Engineer: The target is a SAV-6107-like HEPN domain-containing protein from Gemmatimonadota: MPSKSAPRPPAPSDHPVRDAADALCRAAQESSHQHDRLARVLKHGLDDLELEGVAEVVDLCDGILVKATARYEMVAADGRARDEAWWRAANALWMAAREYCRRHAQSDAVATRLKKHGTKELSEISVEYELELSARMALRQALAGYLAIRPEAA

The starting binder is a nanobody: QVQLQESGGGLVQAGGSLRLSCAASGNIYSNSIMGWYRQAPGKEREFVASITYDGNTNYADSVKGRFTISRDNAKNTVYLQMNSLKPEDTAVYYCAVLRILRGGSLAFLLYWGQGTQVTVSS

In silico complex, binder last:
Amino acid sequence: MPSKSAPRPPAPSDHPVRDAADALCRAAQESSHQHDRLARVLKHGLDDLELEGVAEVVDLCDGILVKATARYEMVAADGRARDEAWWRAANALWMAAREYCRRHAQSDAVATRLKKHGTKELSEISVEYELELSARMALRQALAGYLAIRPEAA
Amino acid sequence: QVQLQESGGGLVQAGGSLRLSCAASGNIYSNSIMGWYRQAPGKEREFVASITYDGNTNYADSVKGRFTISRDNAKNTVYLQMNSLKPEDTAVYYCAVLRILRGGSLAFLLYWGQGTQVTVSS
């Protein structure tokens, strides 16, 4: 005789937030992987077609990361106050991704202005680059923290 | 790697002219800014001029009206035409290339040449 005790269905608010956090995790992983690839290509001085191709993929991956970050924010409204280790890791990942996306947008705006108008001080752009790099490193740390709690999201 | 090769420096009398050239090795620079900096003995390196791929220019106030920057995108070469030279223009002149990678990826690749000496005698 089958059991009448069915598993408790997951809370509706938890499933969409978990799915959004896992999607954010995957977007952050791919962004990190493609930024590592870009760094290797830059170090080895390969031809311009390879460099441009890798940069295009990085741009696409960061665009997906922007969308996943916004989706988590929208889905997880008010749910972020929970005290479970998973929720803390998901929110830490989201906070790091949000800061990276903010720095990325700032850097993109600087790049756009420089391409059109130039600059009198080429060295001044290094501040924006250093800030974005720092945000990407923080994102890697938050990603590692999320995967330590939820390795199946990989 | 991008390599930059400057040429055209030398000794010239005050009031004279020189034309500096800087050729970048073999790459497409549609998203690059090219420019010139200079460094006199005991002083910090200072901006002289820059030019975008589309031809927008910037100049240091001290050289406006006397120096003209231009580029030949087909040859990946930037030029600095220096007229009405003064002894205070004496410096090592460095070519610089800032390459900005496509899209929302922030990668600023700043390359420097070895420098070429310009000496303006009084």

Where does it sit?

Analyst: Every structure and binding outcome here is computed, not measured. The site is mostly helical. In the binder's CDR3 loop, Arg99 forms salt bridges with target Asp48 and Glu52, while Ile100 and Phe108 cover target Ala111 and Leu114. CDR2 hydrogen-bonds to the backbone of target Lys116, His117 and Thr119. Numbering is sequential, not an antibody scheme, and residues are the binder's unless marked as the target's.

Engineer: Is the mutant with Ile33Val, Thr52Arg and Phe108Leu better, worse or a tie?

Analyst: Far worse in prediction, with no reliable placement. Ile33 and Phe108 both rest on target Leu114 beforehand. Shrinking them may loosen that patch, or Arg52 may crowd the interface, but the causes can't be separated.

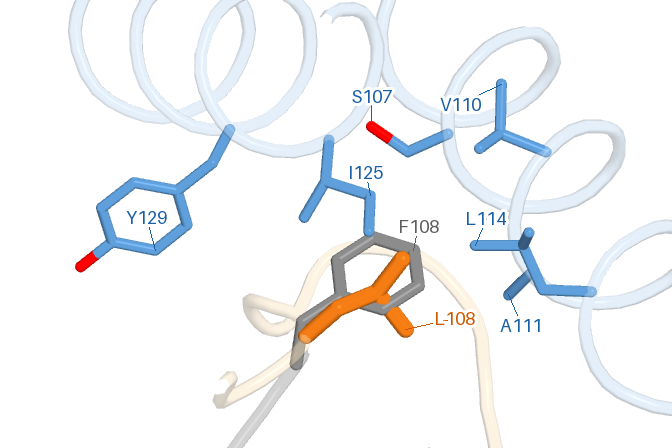
Phe108Leu near target Ala111, Leu114 and Ile125, with the old side chain gray, the new one orange and target residues blue. Each close-up shows one of several predicted models, with close polar atoms joined by dashes; only those that persist from model to model count as bonds in the text.

Engineer: How do Gly103Lys and Gly104Ser affect binding strength?

Analyst: Predicted strength is essentially unaffected. Lys103 lies against target Asp108, and both new residues bond through their backbones to target Asp59. Position 104 loses its bond to target His104, so the changes may cancel.

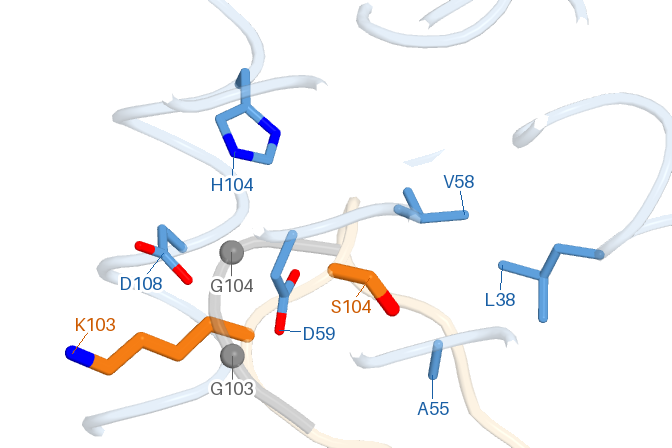
Gly103Lys and Gly104Ser near target Asp59, His104 and Asp108.

Engineer: Do Ile33Tyr, Ser50Phe and Gly104Val improve affinity?

Analyst: No, predicted affinity drops. Tyr33 leaves target Leu114, Phe50 cannot make serine's hydrogen bond to target Thr119, and Val104 loses the backbone bond to target His104. The binder shifts, perhaps to accommodate the added bulk.

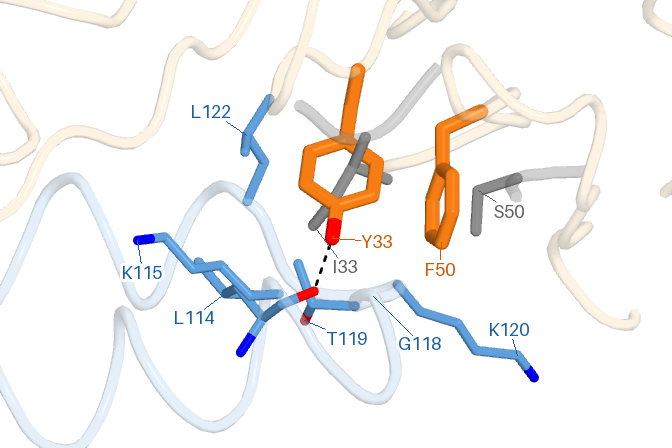
Ile33Tyr and Ser50Phe near target Leu114, Gly118 and Thr119.

Engineer: Does Gly103Lys alone make a stronger or weaker binder?

Analyst: Neither; it is predicted to bind about equally. Lysine again reaches target Asp59 and Asp108, but forms no salt bridge with either acid. The starting sequence remains the working design.

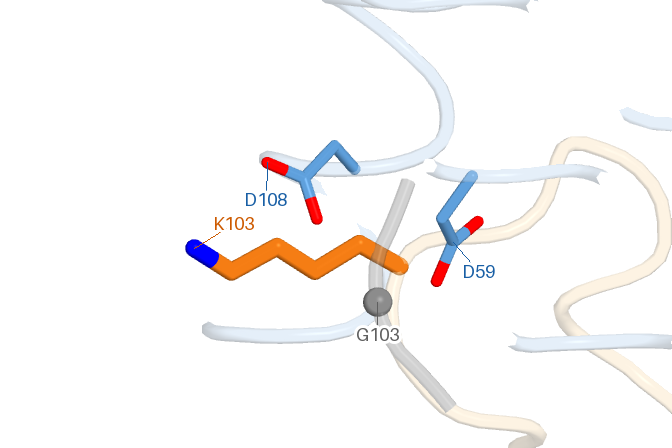
Gly103Lys beside target Asp59 and Asp108.

Engineer: How would you tag Arg102Gly, Ser105Leu and Leu109Ile: better, worse or tie?

Analyst: Better, by prediction, and this mutant becomes the working design. Ser105 has no consistent partner, whereas Leu105 nestles among target Ser107, Val110, Ala111, Ile125, Glu128 and Tyr129, its backbone bonding to target Glu132. Burying leucine plausibly helps. However, Ile109 also adds target Leu51, and Gly102 may free the loop, so the credit is unresolved here.

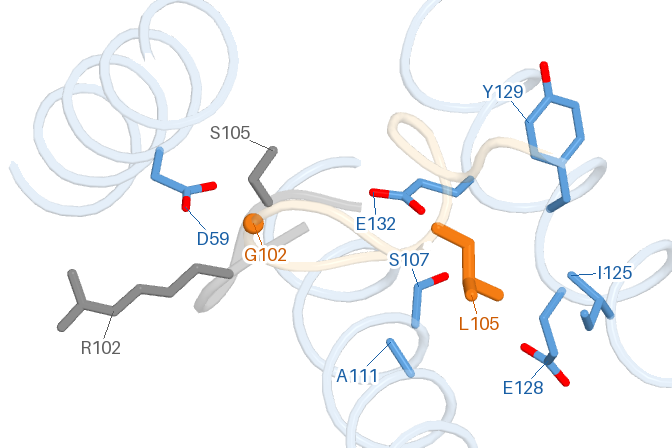
Ser105Leu and Arg102Gly near target Asp59, Tyr129 and Glu132, with the old binder laid onto the new pose.

Engineer: What is the impact of Ile100Asp with Leu101Phe?

Analyst: Modelled binding strength decreases. Asp100 gains a salt bridge to target Lys115 but gives up target Ala111 and Leu114, while Phe101 simply keeps target Leu51. Arg99 also loses its bridge to target Glu52. The new charge pair apparently doesn't repay those losses.

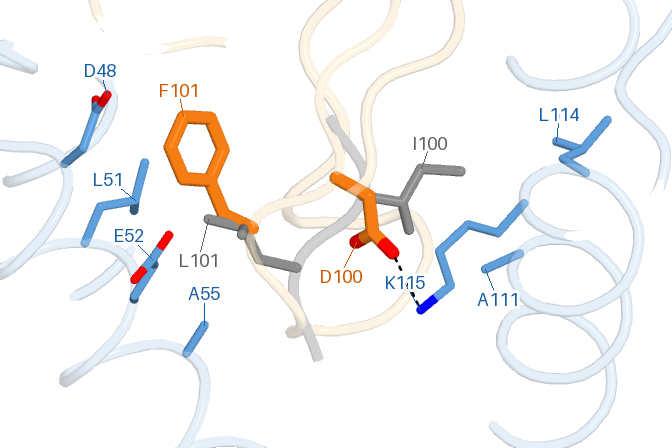
Ile100Asp and Leu101Phe near target Leu51, Leu114 and Lys115.

Engineer: Does affinity improve with Asn31Glu, Ile100Met and Leu106Arg?

Analyst: No, computed affinity is about steady. Glu31 pairs with target Lys115, and Arg106 with target Asp59, Asp62, Asp108 and Glu132. But position 106 leaves target Tyr129 and Leu133, and Met100 leaves target Ala111. Lost packing and the cost of stripping water from charges may offset the salt bridges.

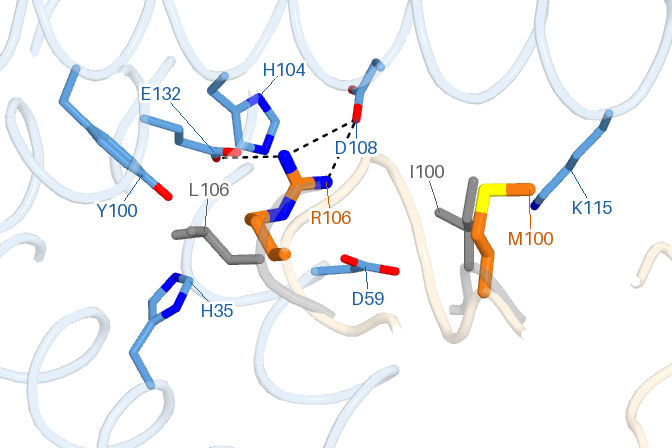
Leu106Arg and Ile100Met near target Asp59, Asp108, Lys115 and Glu132.

Engineer: Is the mutant with Asn58Tyr, Gly104Tyr and Leu105Phe stronger or weaker?

Analyst: Much weaker in prediction, and it has no trustworthy pose. Aromatic rings replace an asparagine bonded to target His117, a glycine bonded to target Asp108 and a closely surrounded leucine. Crowding is plausible, but no new contacts are available to confirm it.

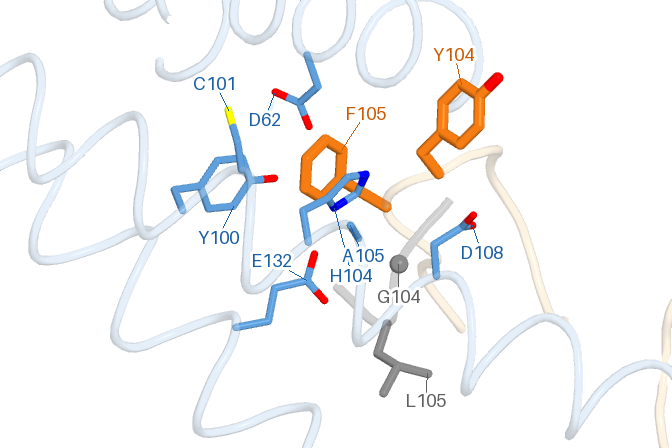
Leu105Phe and Gly104Tyr near target His104, Asp108 and Glu132, with the mutant laid onto the earlier design's pose.

Engineer: Better, worse or tie for Gly102Thr with Leu105Thr?

Analyst: The prediction is worse. Thr102 only grazes the target, as glycine does. Thr105 abandons leucine's partners for target Val58, and Leu106 loses target His35 and Glu132. Threonine may be too short and polar to replace leucine, though either substitution could contribute.

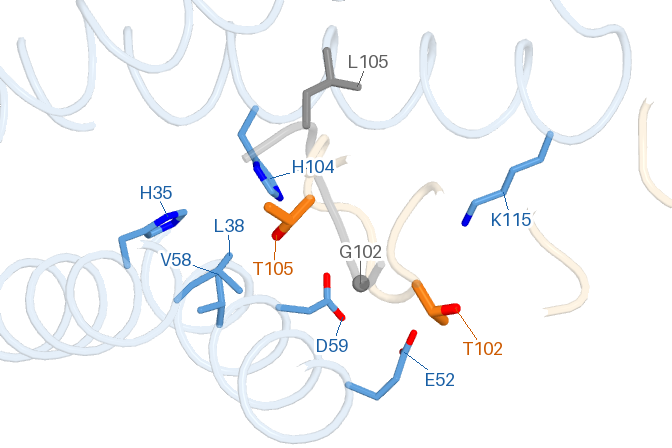
Leu105Thr and Gly102Thr near target Val58, Asp59 and Lys115, with the old binder laid onto the new pose.

Engineer: What does Leu105Asn alone do to binding strength?

Analyst: Predicted strength decreases. Asparagine is close to leucine in size but polar, and it merely brushes target Asp59 and His104. Neighbouring Leu106 also loses target His35, Tyr129 and Leu133. This isolates position 105 and suggests that its hydrophobic side chain seats the adjoining loop too.

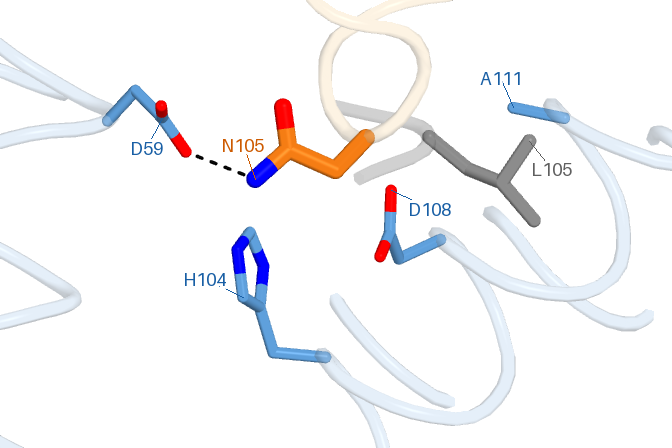
Leu105Asn near target Asp59, His104 and Ala111, with the old binder laid onto the new pose.

Engineer: Does Gly104Ser by itself improve affinity?

Analyst: Yes, predicted affinity improves, and Ser104 joins the working design. It hydrogen-bonds to target Glu132, while Gly103 takes over the backbone bonding to target Asp108. The same substitution ties earlier, alongside Lys103, where it meets target Val58 and Asp59. Its value probably depends on how the surrounding loop positions it.

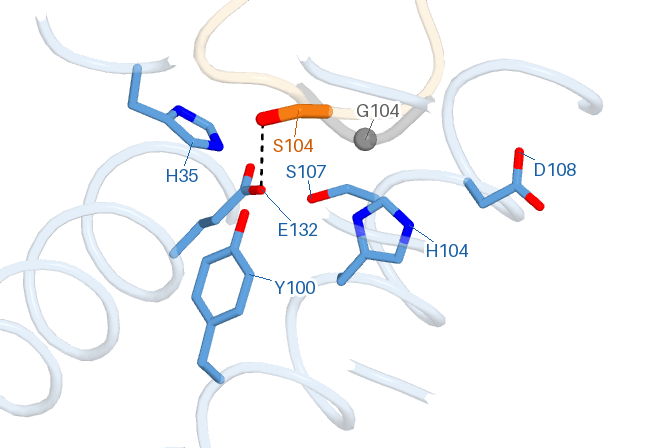
Gly104Ser among target His104, Asp108 and Glu132.

Engineer: Is Leu101Val stronger or weaker than that working design?

Analyst: A weaker binder, as modelled. Valine keeps target Leu51 and Ala55 and adds target Glu52, so its own contacts don't explain the drop. Elsewhere, Leu105 loses target Tyr129 and Phe108 loses target Ala111, hinting that the shorter, beta-branched residue disturbs the loop.

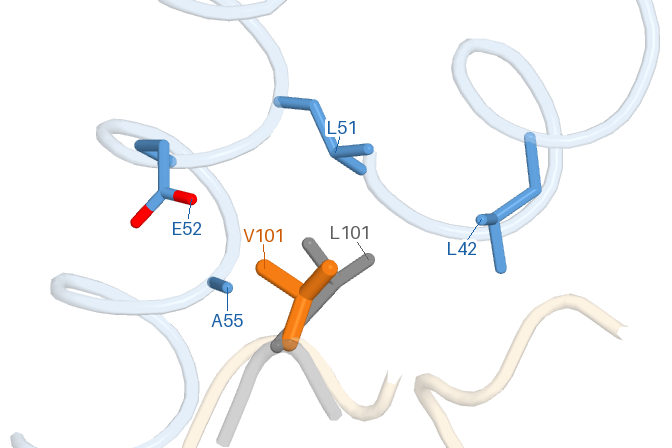
Leu101Val near target Leu51, Glu52 and Ala55.

Engineer: Which tag fits Thr52Asn with Ala107Tyr: better, worse or tie?

Analyst: Worse, according to the prediction. Asn52 bonds to the backbone of target Lys115 and Lys116, and Tyr107 spreads across target His35, Leu38, Ala39 and Leu42. Yet Ser50 and Gly103 lose their bonds to target Thr119 and Asp108, respectively, and Leu105 leaves target Tyr129. The new contacts seem to displace more useful ones.

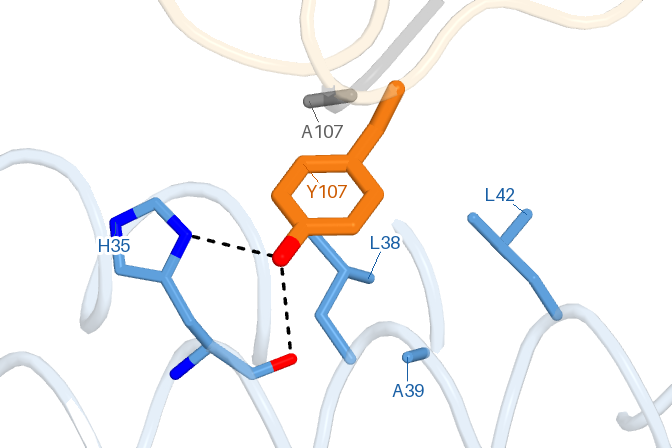
Ala107Tyr beside target His35, Leu38, Ala39 and Leu42.

Engineer: How does binding respond to Gly103Glu, Ser104Ala and Leu105Phe?

Analyst: Computed strength decreases sharply. Ala104 lacks the hydroxyl to bond with target Glu132, Phe105 rests only on target Ala111, and Leu106 loses target Tyr129, Leu133 and Arg136. Glu103 also brings negative charge near target acids. Any of these could contribute.

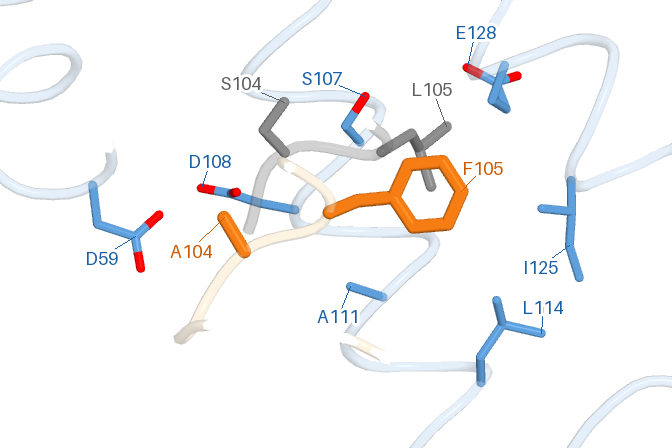
Leu105Phe and Ser104Ala near target Asp59, Asp108 and Ala111.

Engineer: Does reverting with Gly102Arg improve affinity?

Analyst: No, affinity is expected to drop. Arginine forms a salt bridge with target Asp59, which Gly102 scarcely reaches, but Gly103 loses its backbone bonds to target Asp59 and Asp108. Glycine at 102 probably permits a loop shape that lets its neighbour engage.

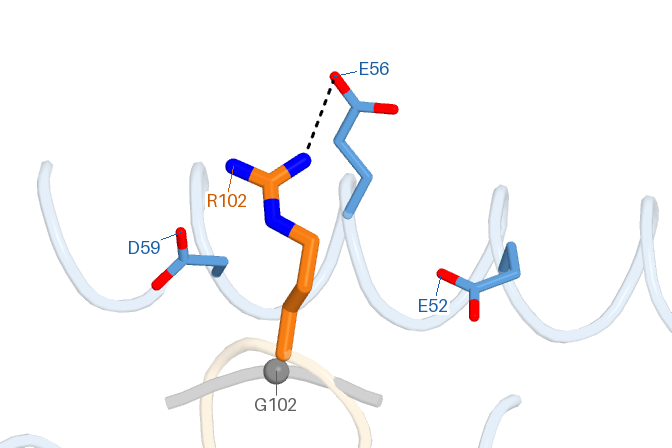
Gly102Arg near target Glu52, Glu56 and Asp59.

Engineer: Stronger or weaker with Phe108Ile?

Analyst: Neither; predicted binding is about equivalent, and Phe108 stays. Isoleucine gives up the ring's contacts with target Ala111 and Leu114. Leu105 picks up target Ala111 and a backbone bond to target Ser107, which may compensate.

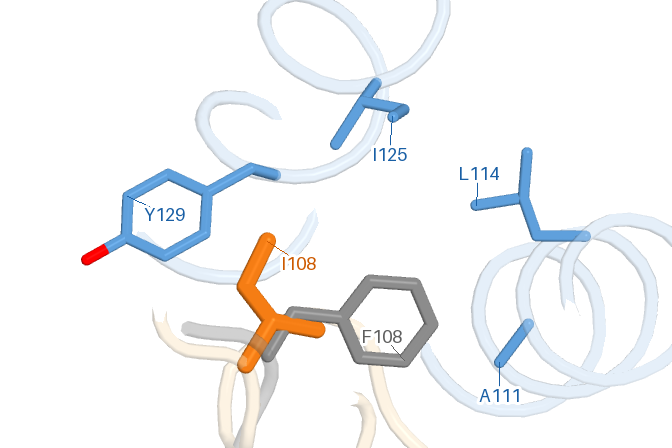
Phe108Ile near target Ala111, Leu114 and Ile125.

Engineer: Is Arg99Ile with Leu105Arg better, worse or a tie?

Analyst: It is predicted to be far worse. Ile99 cannot keep the salt bridges to target Asp48 and Glu52, and Arg105 leaves leucine's site for target Asp59. The binder moves, and Ser104 loses target Glu132. Both a charged and a hydrophobic anchor appear to go at once.

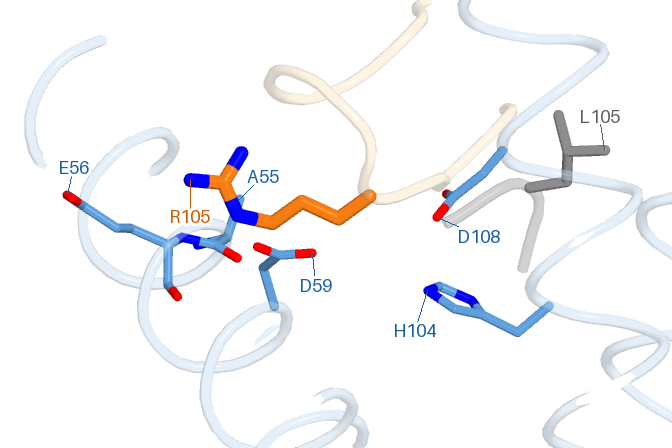
Leu105Arg near target Asp59, His104 and Asp108, with the old binder laid onto the new pose.

Engineer: What effect do Asn58Arg and Ile109Leu have on binding strength?

Analyst: Predicted strength increases, and both enter the working design. Arg58 trades a hydrogen bond to target His117 for packing along target His117, Gly118 and Lys120, despite that lysine's like charge. Ile33 gains target Gly118 and Thr119, and Tyr37 bonds to the backbone of target Lys120, which is no longer close to binder Lys64. Leu109 keeps target Leu42 but loses target Leu51. A closer fit around the target loop may explain the gain, though neither substitution is isolated.

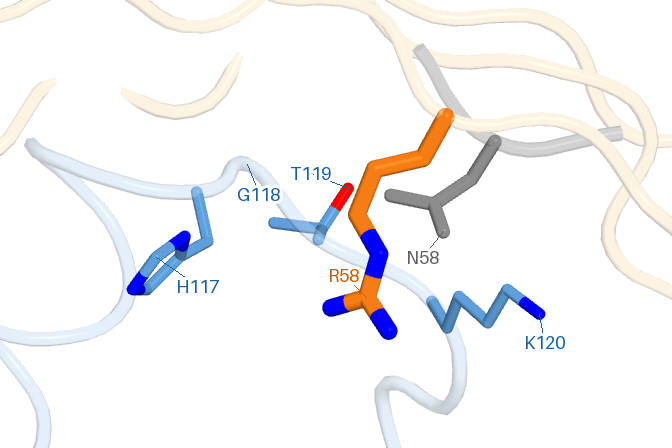
Asn58Arg beside target His117, Gly118, Thr119 and Lys120.

Engineer: Which design is best overall?

Analyst: The one carrying Asn58Arg, Arg102Gly, Gly104Ser and Ser105Leu, with position 109 back to leucine. It is predicted to bind far better than the start, with a confidently modelled interface: QVQLQESGGGLVQAGGSLRLSCAASGNIYSNSIMGWYRQAPGKEREFVASITYDGNTRYADSVKGRFTISRDNAKNTVYLQMNSLKPEDTAVYYCAVLRILGGSLLAFLLYWGQGTQVTVSS

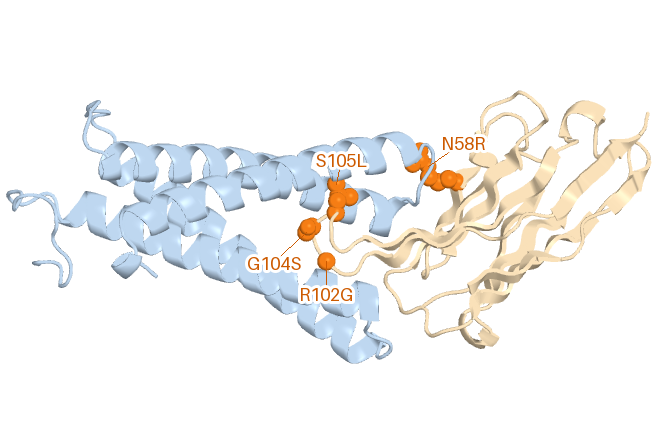
The whole final complex, with the target pale blue, the binder pale orange and side chains that differ from the start as orange spheres.

Engineer: What does this target want from a binder?

Analyst: The predictions favor a CDR3 fitted closely to the helices. Single substitutions support leucine at 101, flexible glycine at 102, serine at 104 bonding to target Glu132, and leucine at 105 against target Ser107, Glu128 and Tyr129. With less certainty, they favor Arg99 beside target Asp48, hydrophobic Ile100 on target Leu114, and Ile33, Ser50 and Arg58 around the target loop at 118 to 120. Position 108 tolerates isoleucine, and 106 accepts arginine in one combination.

They disfavor polar, charged or aromatic replacements at 105, although only asparagine appears alone, and mutants with bulky residues at 104 also fare worse. Added salt bridges bring no predicted gain in these mutants, so avoid trading hydrophobic packing or backbone hydrogen bonds to get them.